A single tryptophan sits on a helix at the site considered here, among leucines, glutamates and arginines. This largely helical surface belongs to a bacterial VapC family toxin from a type II toxin-antitoxin system, and the binder was a nanobody.

Target sequence: MSVCLDAFALLAWLQNEPGAELVEDALERAAREDIFHCFLSVINLGEVYYRLLRLRGSDEADGFWEEARKGILPVTLITPTPTRVRQAARLKANYPIAYADAFAVQLAQERQVPLLTGDPELKVLEQAKVLALAWLTPY

Starting nanobody: QLQLVESGGGLVQPGGSLRLSCEASGFSFRISVMGWYRQAPGKQRELVAYITLGGGTEYADSVKGRFTISRDNAKNTVYLQMNSLRPEDTAIYYCAKVKKFIQTEGNAYWGKGTPVTVSS

None of these binders was made or assayed, so all structures and binding effects are predictions. Residues are numbered sequentially along each chain, without an antibody scheme. Each variant was built on, and compared with, the best design up to that point, called the parent sequence. The first parent had no reliable placement on the toxin.

## Variant 1: T52Y/N107H

The paired swap T52Y/N107H, in CDR2 and CDR3, ranked worse than the parent sequence and was dropped. Both changes replaced a small polar side chain with a ring. Neither design docked convincingly, and the cost could not be assigned to either swap.

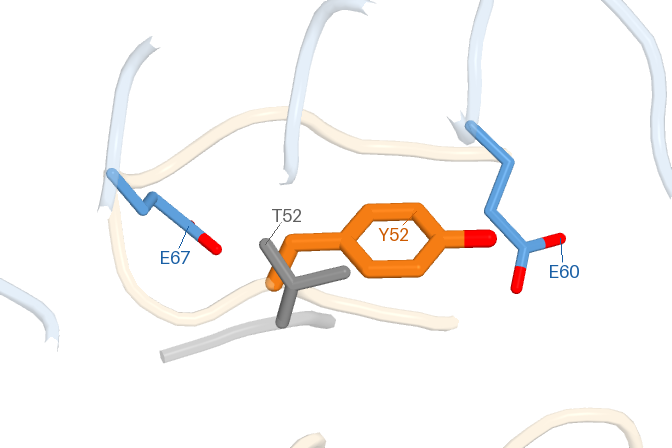
Binder swap T52Y beside target E60 and E67, with the old side chain in gray, the new one in orange and target residues in blue. In every panel, a dashed line is a polar contact in that particular model; a bond that most other predictions lack is treated as absent in the text.

## Variant 2: R30M

With R30M in CDR1, the nanobody scored below the parent sequence. Methionine kept much of arginine's reach but gave up its charge and side-chain hydrogen bonding. The pose remained uncertain, so no particular contact explained the loss.

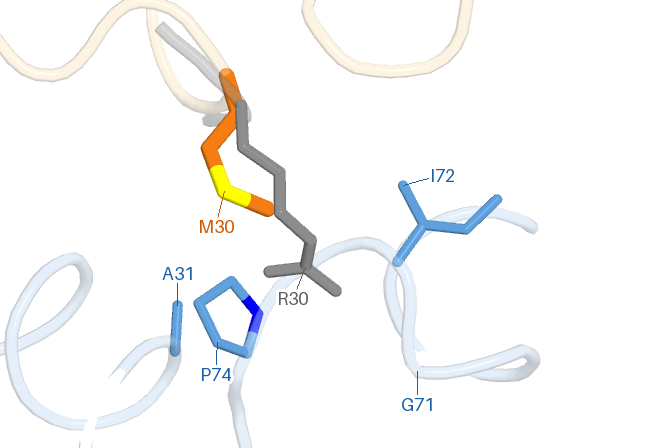
Binder swap R30M with target A31, G71, I72 and P74.

## Variant 3: I31Y

Predicted affinity fell with I31Y, the next position along CDR1. A branched aliphatic side chain became a larger aromatic one with a polar tip. It may have been too bulky, although there was no dependable pose to check that against.

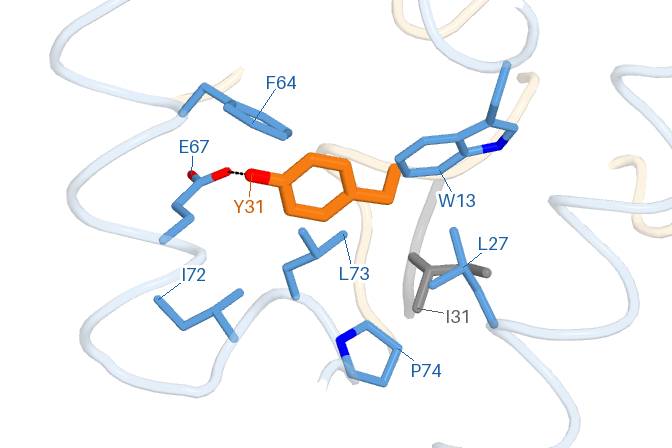
Binder swap I31Y with target W13, L27, F64, E67, I72, L73 and P74.

## Variant 4: Q103D

The CDR3 swap Q103D made the nanobody less likely to bind, by the model. It shortened the side chain and added a negative charge. With both complexes ill defined, the structures could not say which change mattered.

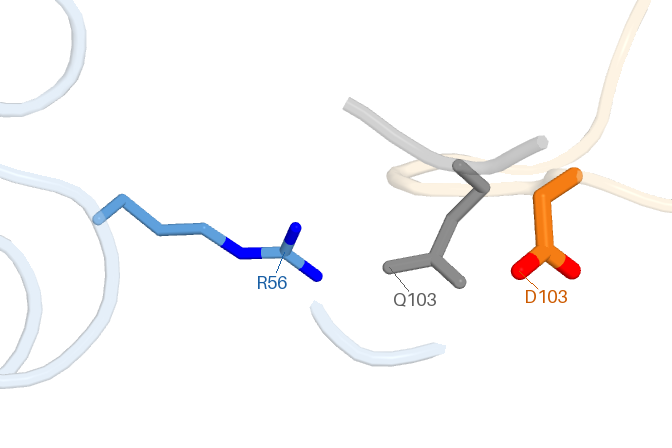
Binder swap Q103D with target R56.

## Variant 5: G54N

G54N, in CDR2, also ranked worse. Glycine allows tight turns and close approaches, and asparagine may have hindered either, but neither design had a trustworthy pose. The starting sequence remained the parent.

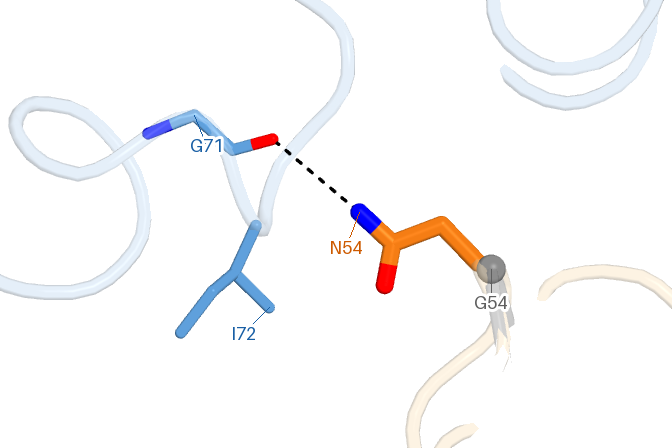
Binder swap G54N with target G71 and I72, the old binder laid onto the new pose.

## Variant 6: N107D

N107D, in CDR3, left predicted affinity essentially unchanged and was not kept. Trading an amide for a similarly sized carboxylate seemed to be tolerated, at least in a nanobody that still had no settled position on the toxin.

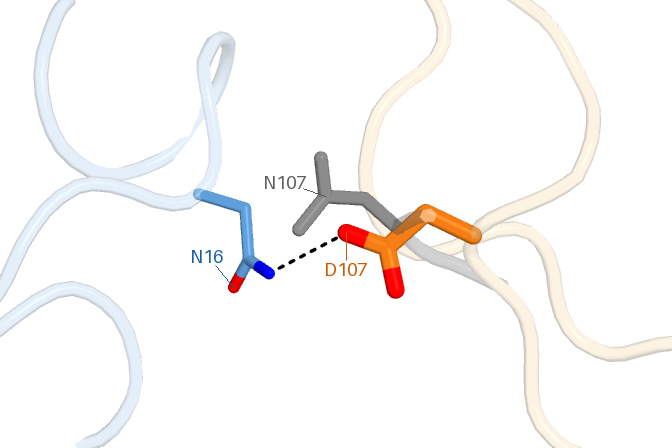
Binder swap N107D with target N16.

## Variant 7: S28V

S28V, in CDR1, scored above the parent sequence and was carried forward. The nanobody now took a well-defined pose, in which its V28 lay against target E28 and R32 and made a backbone hydrogen bond to that glutamate.

Glutamate and arginine have charged tips but aliphatic stems, and valine plausibly covered those stems better than serine could. Serine has the same backbone groups, so the hydrogen bond was probably a consequence of better seating.

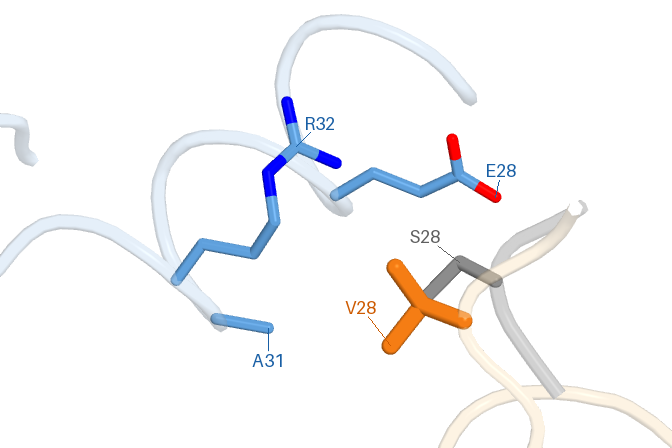
Binder swap S28V with target E28, A31 and R32.

## Variant 8: R30G

Predicted affinity fell steeply with R30G in CDR1. In the parent sequence, binder R30 rested on target A31 and hydrogen-bonded to its backbone. Glycine removed the side chain, and the pose became uncertain again. Together with the earlier methionine result, this suggested that the position needed a hydrogen-bond donor as well as length, though glycine may also have loosened the loop.

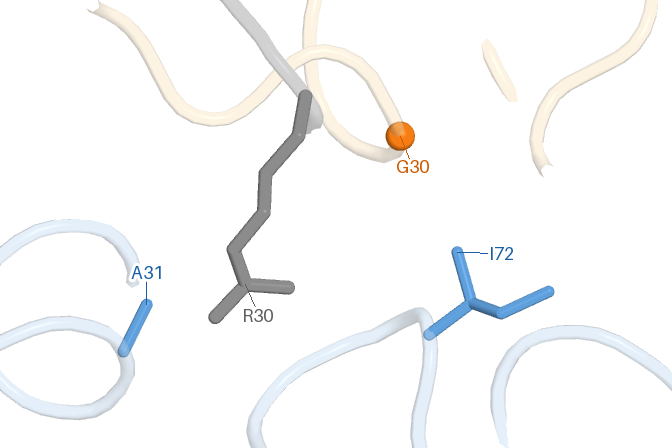
Binder swap R30G with target A31 and I72.

## Variant 9: L53Y

The CDR2 swap L53Y ranked far worse than the parent sequence. Binder L53 had nestled against target E67 and L73, whereas the tyrosine variant could not be placed reliably. A long, rigid ring was probably a poor fit for a spot that accommodated leucine.

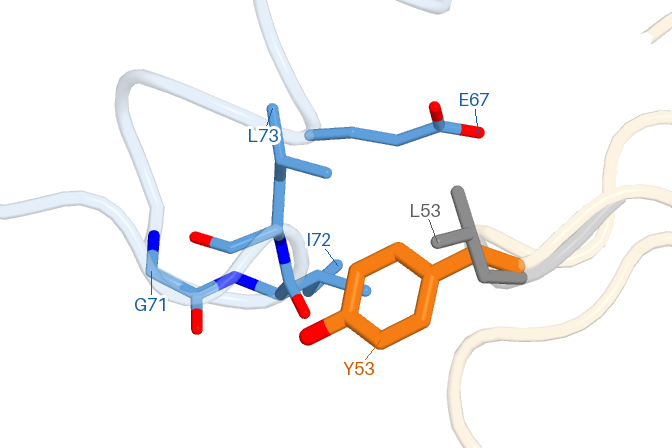
Binder swap L53Y with target E67, G71, I72 and L73, the variant laid onto the earlier design's pose.

## Variant 10: L53T/K97N

Combining a CDR2 and a CDR3 swap, L53T/K97N scored far below the parent sequence. Beforehand, binder L53 had contacted target E67 and L73, and binder K97 had formed a salt bridge with target E24. Afterwards, no clear pose remained. Threonine offered less hydrophobic surface and asparagine had no charge to pair with glutamate, so either swap, or both, could have been responsible.

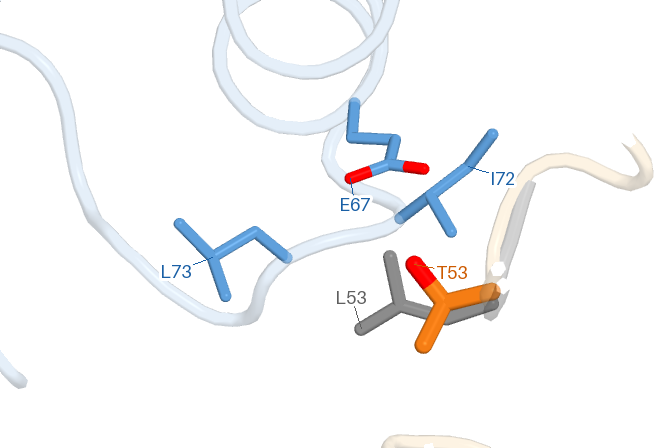
Binder swap L53T with target E67, I72 and L73, the variant laid onto the earlier design's pose.

## Variant 11: F27L

By the model, F27L in CDR1 left the nanobody less likely to bind. Binder F27 had only grazed target E28, and leucine made no consistent contact. So marginal an interaction hardly explained the result. An aromatic residue here often supports the fold of CDR1, and leucine may have done that less well.

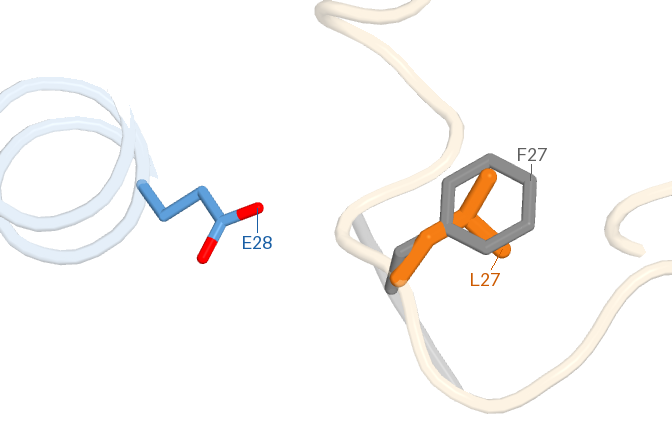
Binder swap F27L with target E28.

## Variant 12: E58K/K100G

Predicted affinity rose sharply with E58K/K100G, in CDR2 and CDR3, and both swaps entered the parent sequence. Neither original residue had engaged the toxin consistently. Their replacements did so only lightly, with binder K58 brushing target D59 and binder G100 skimming target W13, L14 and E24.

The firmer gains lay elsewhere in CDR3. Binder F101 settled against target W13, binder Q103 made a backbone hydrogen bond to target R56, and binder N107 hydrogen-bonded to target N16. Removing the long lysine may have let the loop reseat, while the charge reversal at position 58 may have suited the nearby acidic surface. Because the swaps came together, neither could be credited alone.

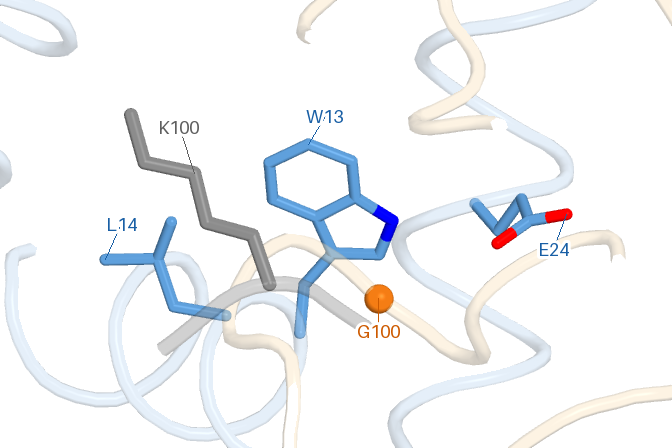
Binder swap K100G with target W13, L14 and E24, the old binder laid onto the new pose.

## Variant 13: G100D

G100D, at the same CDR3 position, ranked better and was retained. Aspartate lay against target Q15, replacing glycine's glancing contacts. Binder F101 left target W13 and F64, met target E60 and gained a backbone hydrogen bond to target R56. Binder Y50 also acquired a hydrogen bond to that arginine, while binder I102 lost its main-chain pairing with target L14.

The benefit thus seemed to involve a rearranged loop, with no salt bridge from the aspartate itself. Evidently, position 100 did not require glycine's flexibility.

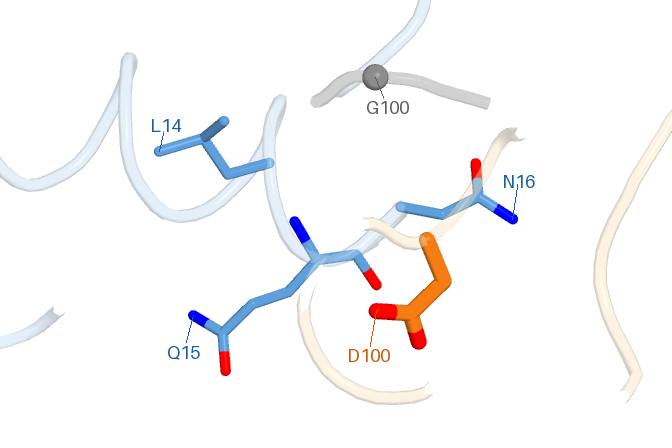
Binder swap G100D with target L14, Q15 and N16, the old binder laid onto the new pose.

## Variant 14: L53V

With L53V in CDR2, the design scored below the parent sequence. Valine still touched target L73 but exchanged target E67 for I72, and binder R30 no longer rested on target A31. Hydrophobicity alone appeared insufficient. Since tyrosine had also fared worse, leucine's particular length and shape probably mattered, perhaps for seating the neighbouring CDR1 as well.

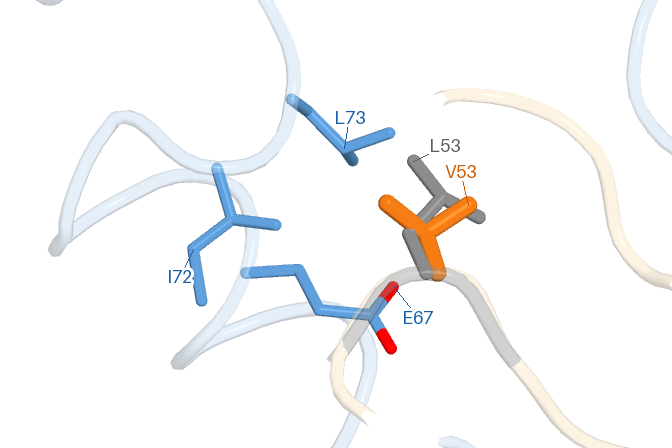
Binder swap L53V with target E67, I72 and L73.

## Variant 15: V28P/G54N

V28P/G54N, spanning CDR1 and CDR2, made binding far less likely, by the model. Binder P28 lay against target E24 and E28, without valine's contact with target R32 or its backbone hydrogen bond to target E28. That loss was consistent with proline's lack of an amide hydrogen.

Binder N54 touched target E67 and I72 but lost the backbone hydrogen bond that glycine had made to E67. G54N had already ranked worse alone in an earlier parent, so the proline could not be given all the blame.

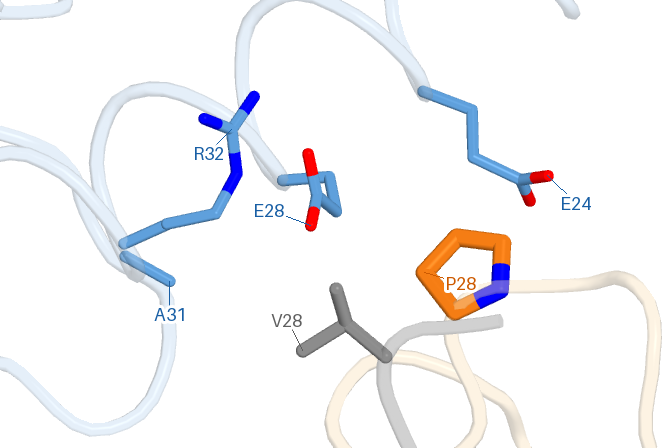
Binder swap V28P with target E24, E28, A31 and R32.

## The resulting design

The best design overall was variant 13, which ranked far better than the start and had a confidently predicted interface. It carried S28V/E58K/K100D, the last reached by way of glycine.

Final nanobody: QLQLVESGGGLVQPGGSLRLSCEASGFVFRISVMGWYRQAPGKQRELVAYITLGGGTKYADSVKGRFTISRDNAKNTVYLQMNSLRPEDTAIYYCAKVKDFIQTEGNAYWGKGTPVTVSS

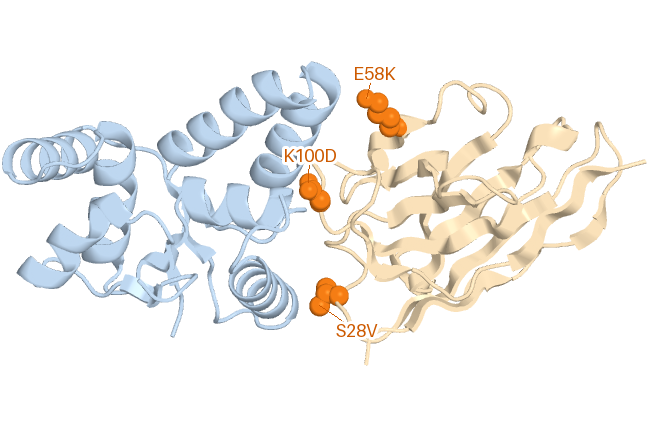
The whole final complex, with the target in pale blue, the binder in pale orange and side chains that differ from the start as orange spheres.

## What the predictions favored

In CDR1, the predictions favored a compact hydrophobic residue with a free backbone amide at position 28, against target E28 and R32. They also favored arginine at 30, reaching the backbone of target A31, and isoleucine at 31, against target L27, E28 and P74. Phenylalanine was preferred to leucine at 27.

CDR2 centred on target E67, which took hydrogen bonds from binder T52 and the backbone of binder G54, while binder L53 covered both it and target L73. Binder Y50 hydrogen-bonded to target R56 and E60. Binder K58 formed a salt bridge with that same E60, despite the like charge of R56 nearby.

In CDR3, the preferred design paired binder K97 with target E24 and placed binder K99 and D100 against target N16 and Q15, respectively. Hydrophobic cover came from binder F101, on target L14 and E60, and binder I102, on target Q15, L55 and R56. The backbone of F101 also bonded to target L14 and R56. Of these CDR3 positions, only 100 was varied alone, so support for the others was mainly structural.

Overall, the predictions favored aliphatic side chains of matching size, lysines opposite the target's glutamates and an available backbone for hydrogen bonding. They weighed against tyrosine at binder position 31 or 53, a shorter residue at 53, loss of arginine at 30, asparagine at 54, aspartate at 103 and, less certainly, proline at 28.